# Side-chain edits to a nanobody against Immunity protein 50

The nanobody (VHH) covers a surface of Immunity protein 50 of a polymorphic toxin system where helices, loops and strands meet. Leucine, valine and proline side chains make much of this surface nonpolar, with polar and acidic residues alongside.

Target sequence: MGGDWQRLLASPDCLGVLYGEDPPPPDACDLFSVHIDERGNSVTLGFDTRRLPVNLPAEWERKGLNAFEFHLVFTEVTGLRVTGWGAAEAKRVRVSFREGGGFDVVLGAEESGIVFGAAAVRPAGPRAYLASDSP

Starting binder sequence: QVQLQESGGGLVQPGGSLRLSCAASGFTFDNDIMSWVRQAPGEGREWVSSINSDGTRIFYAKSVKGRFTIARDNVKNTLYLLMDSLKSDDTAVYYCAKLDLSENDWDDSWGQGTQVTVSS

Predicted starting complex, target first:
């Protein structure tokens, strides 16, 4: 389960202006990258989805693109702990809102993955493209 | 320099109507996704409606569908929101927002907002 994933992505400060109230659910998003940036105090999560935004740039629509890449940049990161990383952990993404603001993020499980808190999140790195099937 | 200037807000009774406008400058208006977003006191921002660059795709939040109409005039570089059958729950600051993804960059901009107050 993705925790508060749908509410996060539906926010107009996140993907809401592209997807409205119906962003891709967690099982439609493939987490392919985790970037930890000490200087920026950030963790960036890269996702691919076959569920295109409903509100596409006309250029992307004309090209017949079938996949969308987006990133979530979490900032003011606290409590970062890495105990494991791989395909199994990448399939389990949970984001939860904290009471009073901020987020708790778990990739995989708390004892066998990546966990961190963050004060803020923003979308970044949008890219539509043609994806092929892969094994 | 991107500039978005909302206008047309005001005080209106329940069941009333308002037309909001957003004058845009400093960018190529006809390449952008345009949106209306609102924020009630003490709450987070809520997406209201979006319209694509040529106006062929239009989407509304469930809470406003059938009552609000979004439109854009790419000659005048203006975004509109026609609000009918207003309810007290529509009370909020309404923001005009643009999003340009043409450079594979998340290039968003927001106006200062215009207040809509629905009360008897």
């Amino acid at each position: 389960m993705g925790g508060d994933w749908q509410r996060l992505l539906a926010s107009p400060d996140c993907l809401g202006v592209l997807y409205g109230e119906d962003p891709p659910p967690p099982d439609a998003c493939d987490l392919f990258s985790v970037h930890i940036d000490e200087r920026g105090n950030s963790v960036t999560l890269g996702f691919d989805t076959r569920r295109l935004p409903v509100n596409l740039p006309a250029e992307w629509e004309r090209k017949g693109l079938n996949a969308f890449e987006f990133h979530l940049v979490f900032t003011e990161v606290t409590g970062l702990r890495v105990t494991g990383w791989g395909a199994a952990e990448a399939k389990r993404v949970r984001v939860s809102f904290r009471e009073g603001g901020g987020f708790d993020v778990v990739l995989g499980a708390e004892e066998s993955g990546i966990v961190f808190g963050a004060a803020a999140v923003r979308p970044a790195g949008p890219r539509a493209y043609l994806a092929s099937d892969s094994p | 320099q991107v500039q978005l200037q909302e206008s047309g807000g005001g005080l209106v009774q329940p069941g009333g109507s308002l037309r909001l406008s957003c004058a845009a400058s400093g960018f190529t208006f006809d390449n952008d996704i345009m949106s209306w977003v609102r924020q009630a006191p003490g709450e987070g921002r809520e997406w209201v409606s979006s319209i694509n660059s040529d106006g062929t795709r239009i989407f509304y939040a469930k809470s406003v569908k059938g009552r609000f109409t979004i439109a854009r005039d790419n000659v005048k570089n203006t975004l509109y929101l026609l609000m009918d059958s207003l309810k007290s729950d529509d009370t909020a600051v309404y923001y005009c927002a643009k999003l340009d993804l043409s450079e594979n960059d998340w290039d968003d901009s927001w106006g200062q907002g215009t207040q809509v107050t629905v009360s008897s």

All structures and binding outcomes described here are computed predictions, with no experimental measurement behind them. Numbering is sequential along each chain and follows no antibody scheme. Each design is made from, and compared with, the parent sequence, meaning the best design up to that point. Edits are always to the binder.

## 1. L99F

Binder Leu99, in CDR3, rests against target Val17 and Leu18. L99F leaves the nanobody a weaker predicted binder and is not kept. Phe99 meets the same residues, but binder Trp47 loses target Val17 and binder Trp110 loses target Pro12, while binder Trp106 gains target Ala124. The larger ring may push the framework away from the target.

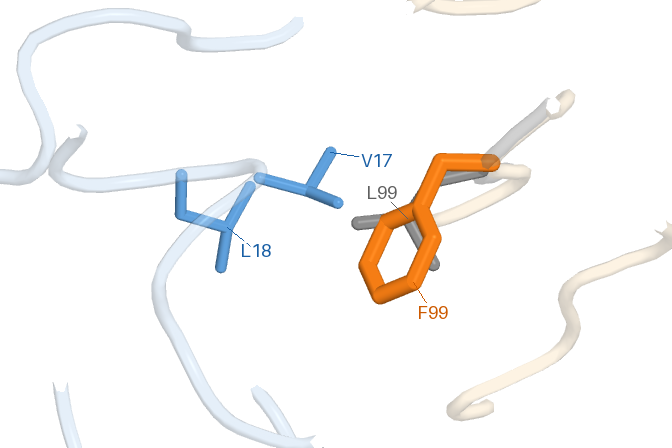
L99F beside target Val17 and Leu18, with the old side chain in gray, the new one in orange and target residues in blue. The close-ups each come from a single predicted structure, whose polar contacts are dashed; the description keeps to bonds found in a majority of the models.

## 2. S50G+L101Y

Binder Ser50, in CDR2, hydrogen-bonds to target Asn55, and binder Leu101, in CDR3, lies against target Leu18, Pro57, Trp60 and Pro126. The S50G+L101Y variant is predicted to bind worse and is dropped. Gly50 only grazes Asn55, Tyr101 retains just Pro57 and Trp60, and binder Trp47 loses target Val17. Either the missing serine hydroxyl or a poorly seated tyrosine could be responsible.

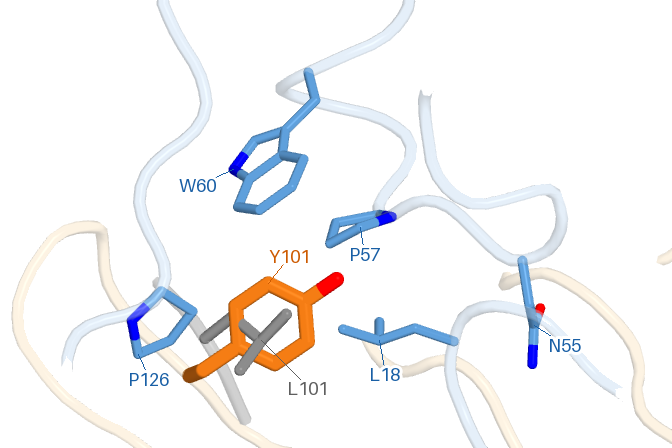
L101Y with target Leu18, Asn55, Pro57, Trp60 and Pro126.

## 3. I33T+L101F

Binder Ile33, in CDR1, contacts target Asn55 and Pro57, sharing the latter with binder Leu101. Given I33T+L101F, the variant is expected to fall far short of the parent sequence in binding. Thr33 loses Pro57, whereas Phe101 keeps all of the leucine's partners. Binder Trp47 loses target Val17 and binder Trp106 gains target Ala124. Reduced cover of Pro57 and added bulk at position 101 may both contribute.

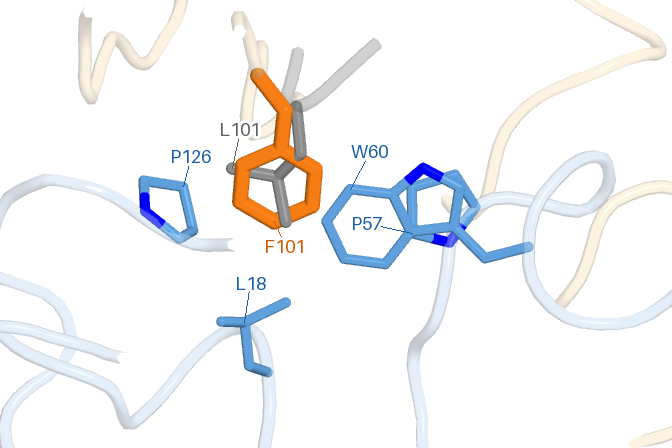
L101F among target Leu18, Pro57, Trp60 and Pro126.

## 4. R57N

Binder Arg57, in CDR2, forms a salt bridge with target Glu61. R57N leaves the nanobody about an equally good binder in the prediction, and the parent sequence stands. Asn57 hydrogen-bonds to the same glutamate, which suggests that a neutral polar group serves here about as well as a positive charge.

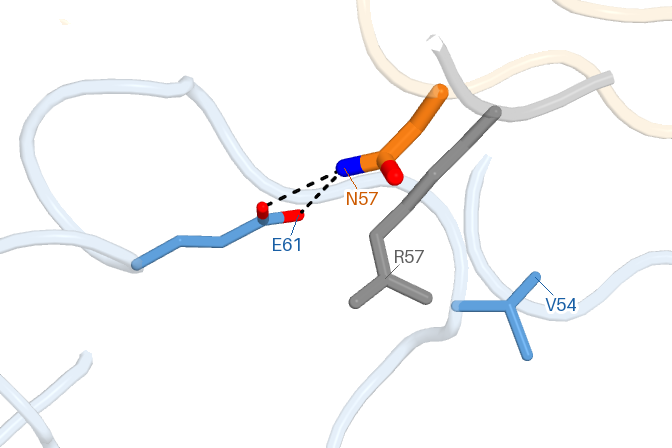
R57N near target Val54 and Glu61.

## 5. S35W+W106F

Binder Ser35, in CDR1, lightly brushes target Val17, and binder Trp106, in CDR3, sits among target Leu15, Leu18, Pro123 and Pro126. The S35W+W106F variant is dropped, with far worse predicted binding. Trp35 presses on target Pro12 and Val17, while binder Trp110 and Trp47 lose those respective contacts. Phe106 keeps the tryptophan's partners and adds target Ala124. Trp35 may displace its neighbours, although its effect cannot be separated from that of the smaller ring at 106.

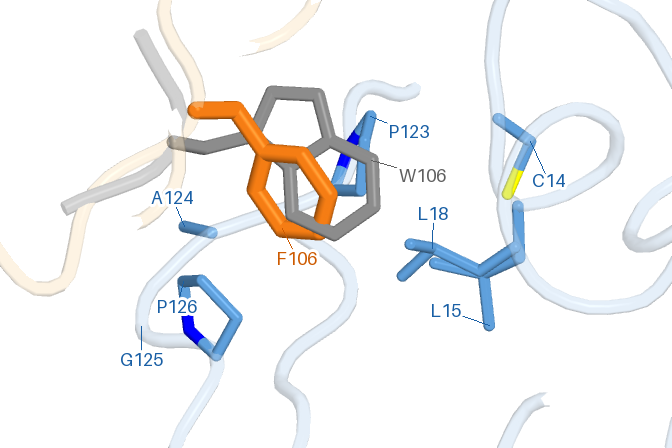
W106F with target Leu15, Leu18, Pro123, Ala124 and Pro126.

## 6. R57N+D108Q

Binder Arg57 pairs with target Glu61, while binder Asp108, in CDR3, has no lasting target contact. Given R57N+D108Q, the variant is expected to surpass the parent sequence in binding, and both edits are carried forward. Asn57 again hydrogen-bonds to Glu61, Gln108 bonds to the backbone of target Pro12, and binder Trp47 gains target Gly16. Because R57N alone changes little, D108Q probably supplies the gain. Glutamine reaches farther than aspartate and removes a negative charge near the target loop bearing Asp13.

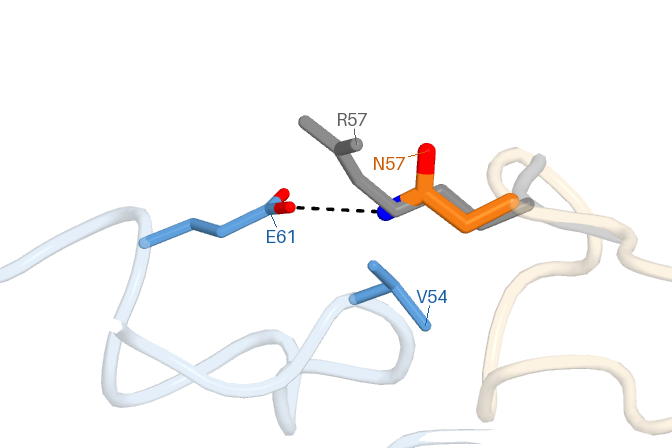
R57N alongside target Val54 and Glu61.

## 7. L99Y+W106R

Binder Leu99 touches target Val17 and Leu18, and binder Trp106 covers target Leu15, Leu18, Pro123 and Pro126. L99Y+W106R leaves the nanobody a far weaker predicted binder and is set aside. Tyr99 keeps the leucine's contacts and adds Pro126, but Arg106 finds no stable partner. A flexible, charged side chain is probably a poor replacement for a broad ring on this nonpolar patch, and the bulk of Tyr99 may add to the cost.

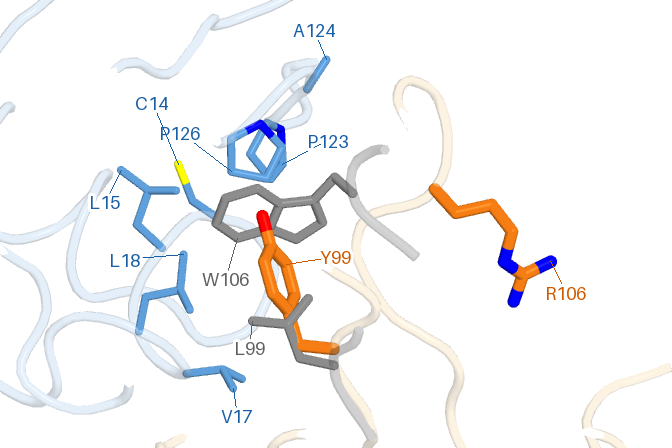
L99Y+W106R with target Leu15, Val17, Leu18, Pro123 and Pro126.

## 8. S50L+L101E

In the current parent sequence, binder Ser50 hydrogen-bonds to target Asn55 and the Val17 backbone, and binder Leu101 contacts target Leu18, Trp60 and Pro126. The S50L+L101E variant is computed to bind far worse and is dropped. It cannot be placed reliably on the target, so no new contacts can be assigned. On chemical grounds, both edits could be costly: leucine lacks the serine's hydroxyl, and glutamate brings a charge into nonpolar surroundings.

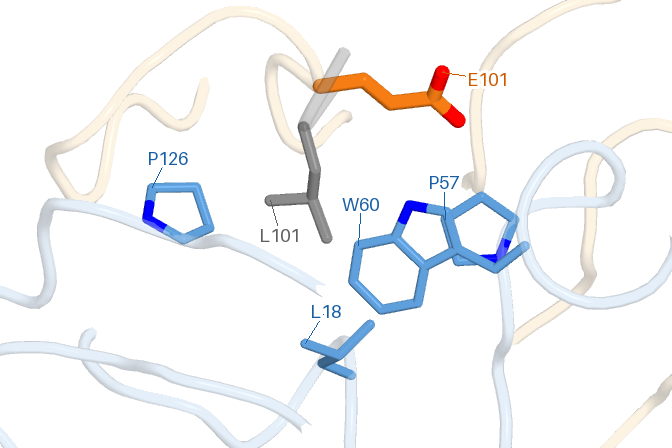
L101E, with the variant laid onto the earlier design's pose, beside target Leu18, Pro57, Trp60 and Pro126.

## 9. Q108M

Binder Gln108 hydrogen-bonds to the backbone of target Pro12. Given Q108M, the variant is expected to roughly equal the parent sequence in binding, so Gln108 stays. Met108 gives up the bond and leans on target Val17 instead. Nonpolar contact apparently compensates, or perhaps what matters is that both side chains are long and uncharged.

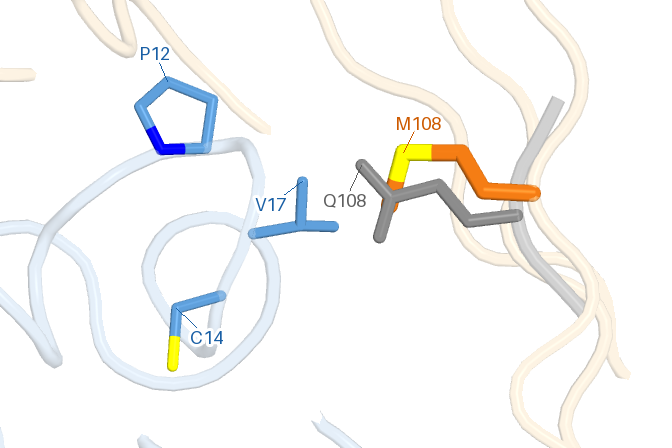
Q108M near target Pro12, Cys14 and Val17.

## 10. S50F+L101Y

Binder Ser50 bonds to target Asn55 and the Val17 backbone, while binder Leu101 meets target Leu18, Trp60 and Pro126. S50F+L101Y leaves the nanobody a far weaker binder as modelled, and neither edit is kept. Phe50 contacts target Gly16, Val17, Gly20 and Asn55 without hydrogen bonds, and Tyr101 touches only target Pro57 and Trp60. Binder Gln108 gains Val17, binder Ser35 loses it, and binder Trp110 loses target Pro12. The added ring contacts seem unable to offset the lost bonds and packing.

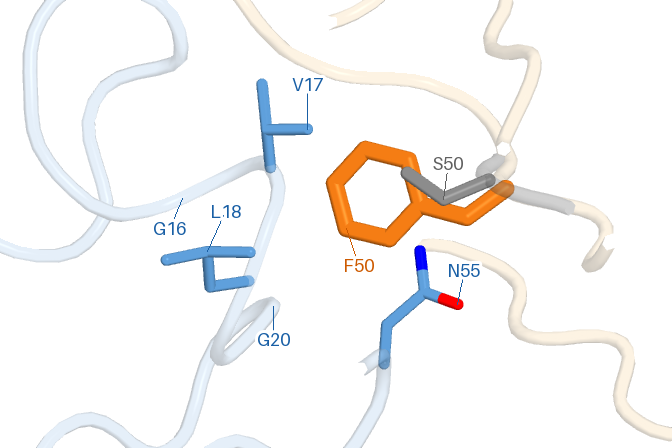
S50F with target Gly16, Val17, Leu18, Gly20 and Asn55.

## 11. S50E+L99W

Binder Ser50 and Leu99 both engage target Val17, the serine also reaching target Asn55 and the leucine target Leu18. The S50E+L99W variant is dropped, its predicted binding being far worse. Glu50 holds Asn55 but loses the backbone bond, and Trp99 keeps the leucine's partners. Binder Ser35 loses Val17, binder Trp110 loses target Pro12, and binder Trp106 gains target Ala124. The shifts at Trp110 and Trp106 echo L99F, suggesting crowding at 99, though Glu50 may also contribute.

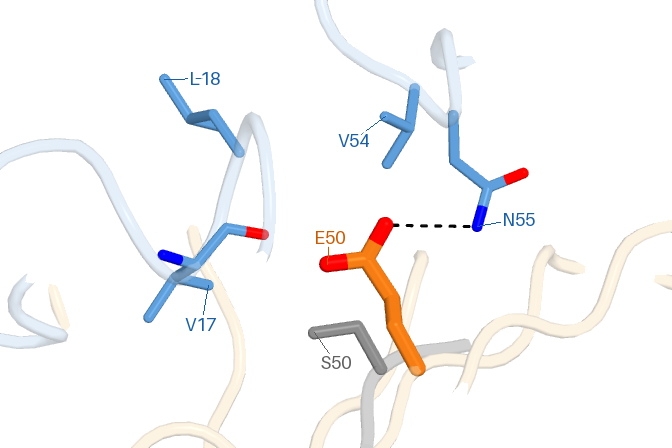
S50E beside target Val17, Leu18, Val54 and Asn55.

## 12. I33Q+N57Y

Binder Ile33 lies against target Asn55 and Pro57, and binder Asn57 hydrogen-bonds to target Glu61. Given I33Q+N57Y, the variant is expected to bind far less well than the parent sequence, which is retained. Tyr57 makes no persistent contact. Gln33 keeps Asn55, loses Pro57 and bonds to the backbone of target Val17, from which binder Ser35 and Ser50 disengage. Binder Trp47 loses target Gly16, and binder Trp106 gains target Ala124. The new bond may simply displace that of Ser50, leaving the other losses uncompensated.

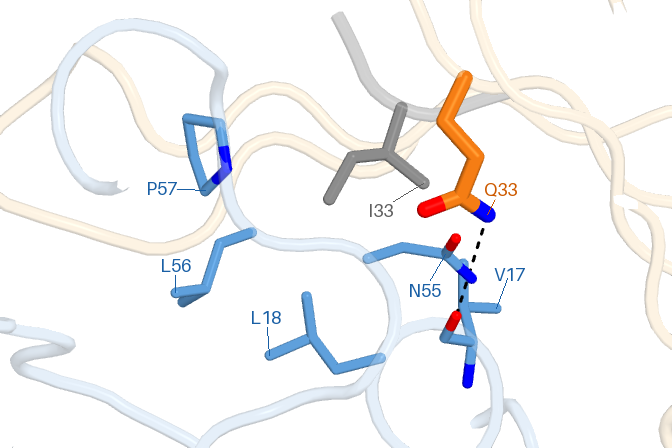
I33Q with target Val17, Leu18, Asn55, Leu56 and Pro57.

## 13. W106Y

Binder Trp106 spans target Leu15, Leu18, Pro123 and Pro126. W106Y leaves the nanobody a weaker predicted binder and is not adopted. Tyr106 keeps these partners and adds a hydrogen bond to the backbone of target Cys14, while binder Trp47 loses target Gly16. The larger indole probably fills this patch better, an advantage that the extra bond does not replace.

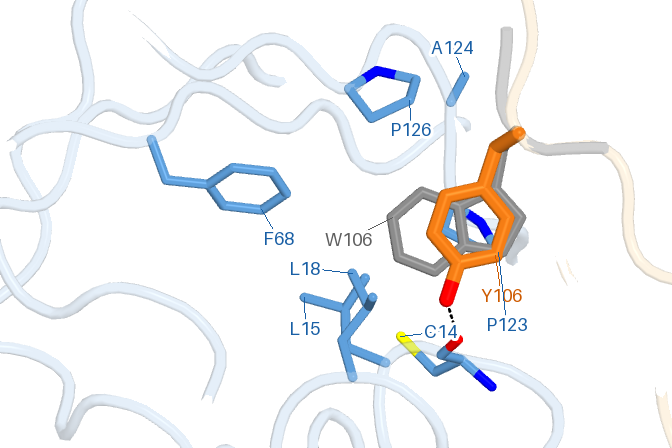
W106Y among target Cys14, Leu15, Leu18, Pro123 and Pro126.

## 14. S50R+F59I

Binder Ser50 bonds to target Val17 and Asn55, and binder Phe59, also in CDR2, rests on target Val54 and Asn55. The S50R+F59I variant is predicted to bind far worse and is dropped. Arg50 bonds instead to the backbones of target Leu18 and Val54, and Ile59 retains only Val54. Binder Asn57 gains Asn55 and binder Gln108 gains Val17, but binder Ser35 and Trp47 lose target Val17 and Gly16, respectively. Arginine may be too long for this site, although neither edit is tested alone.

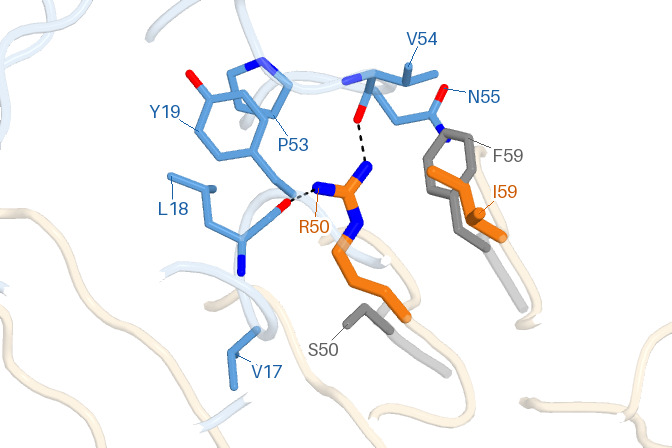
S50R+F59I with target Val17, Leu18, Val54 and Asn55.

## 15. F29S+D105K

Binder Phe29, in CDR1, has no sustained target contact, and binder Asp105, in CDR3, only skims target Pro126. Given F29S+D105K, the variant is expected to surpass the parent sequence in binding, and takes its place. Neither new side chain adds a contact. Instead, binder Asp30 forms a salt bridge with target Arg62 and binder Asn31 hydrogen-bonds to and lies against target Glu59, while binder Trp47 loses target Gly16. Ser29 may let CDR1 settle toward this target helix, and Lys105 may suit the target's net negative charge; their shares are unresolved.

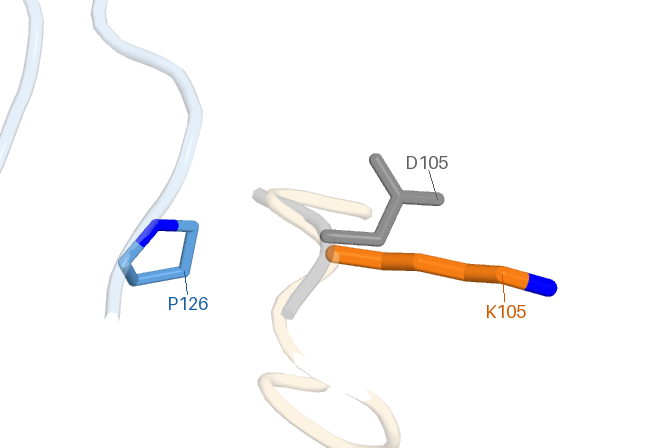
D105K next to target Pro126.

## 16. F59E

Binder Phe59 lies against target Val54 and Asn55. F59E leaves the nanobody a stronger predicted binder and joins the parent sequence. Binder Glu59 keeps both contacts, while binder Asn57 exchanges its hydrogen bond to target Glu61 for packing against target Asn55 and Leu56. Removing the ring may let CDR2 fit this loop more closely, but the contacts at position 59 do not themselves explain the gain.

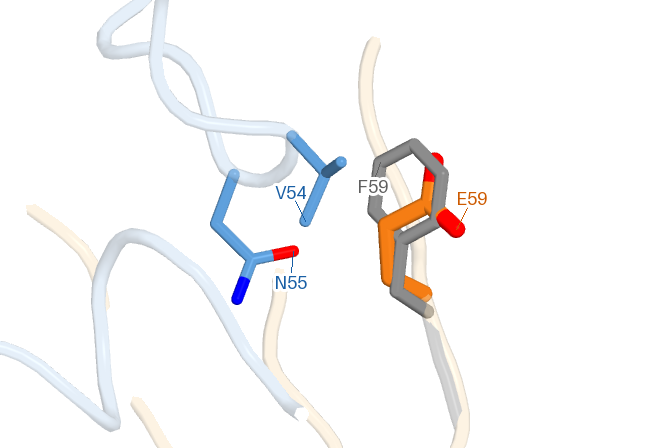
F59E beside target Val54 and Asn55.

## 17. N57H+K105Q

Binder Asn57 bonds to the backbones of target Val54 and Leu56 and rests against target Asn55 and Leu56, while binder Lys105 just brushes target Pro126. The N57H+K105Q variant shows no clear gain or loss in predicted binding, so the parent sequence stands. His57 keeps the Val54 bond and Leu56 packing, and bonds to target Glu61 as binder Thr56 lets go of it. Gln105 remains marginal. The exchanged interactions appear roughly to balance.

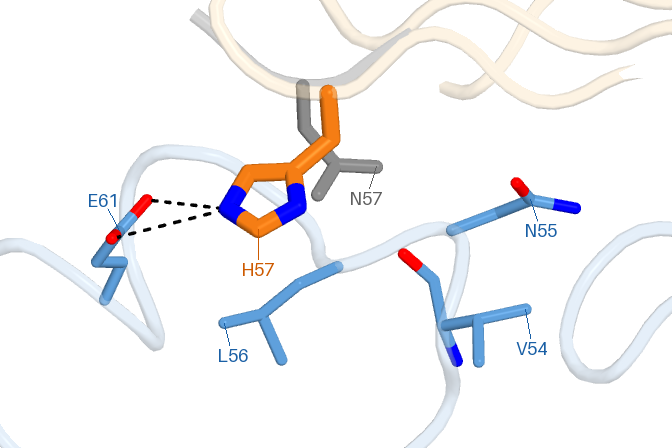
N57H with target Val54, Asn55, Leu56 and Glu61.

## The best design and what the target favors

Design 16 is the best overall. It carries F29S+R57N+F59E+D105K+D108Q and is predicted to bind far better than the starting nanobody, with a confidently modelled interface.

Final binder sequence: QVQLQESGGGLVQPGGSLRLSCAASGFTSDNDIMSWVRQAPGEGREWVSSINSDGTNIEYAKSVKGRFTIARDNVKNTLYLLMDSLKSDDTAVYYCAKLDLSENKWDQSWGQGTQVTVSS

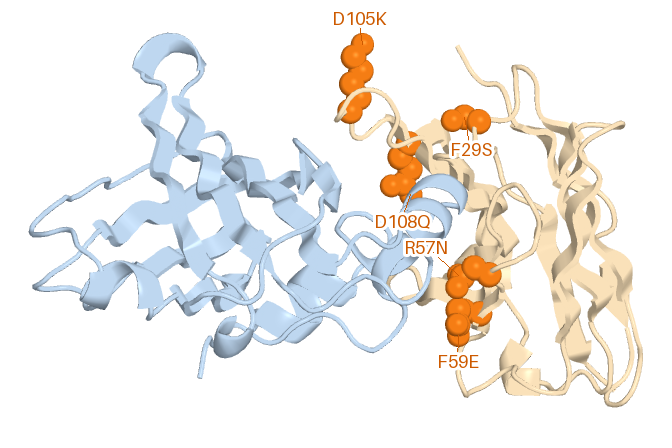
The whole final complex, with the target in pale blue, the binder in pale orange and side chains that differ from the start as orange spheres.

The predictions favor preserving the nonpolar centre of the interface. Binder Leu99, Leu101 and Trp106 surround target Leu18, binder Ile33 covers target Pro57, and framework Val37, Arg45, Trp47 and Trp110 hold the target stretch from Pro12 to Glu21. Single edits favor leucine over phenylalanine at binder position 99 and tryptophan over tyrosine at 106. Binder Ile33, Leu101 and the small Ser35 and Ser50 also look worth keeping, Ser50 for its hydrogen bonds, although the evidence for these comes only from paired edits.

The predicted gains come from the binder's periphery. Position 108 suits a long, uncharged side chain, 57 accepts several polar residues able to bond to the target, and 59 favors glutamate over phenylalanine. Ser29 and Lys105 are favored as a pair, accompanied by CDR1 contacts with target Glu59 and Arg62. The predictions argue against adding bulk or charge at the centre, even where the new side chain makes contacts of its own, because its neighbours often lose theirs.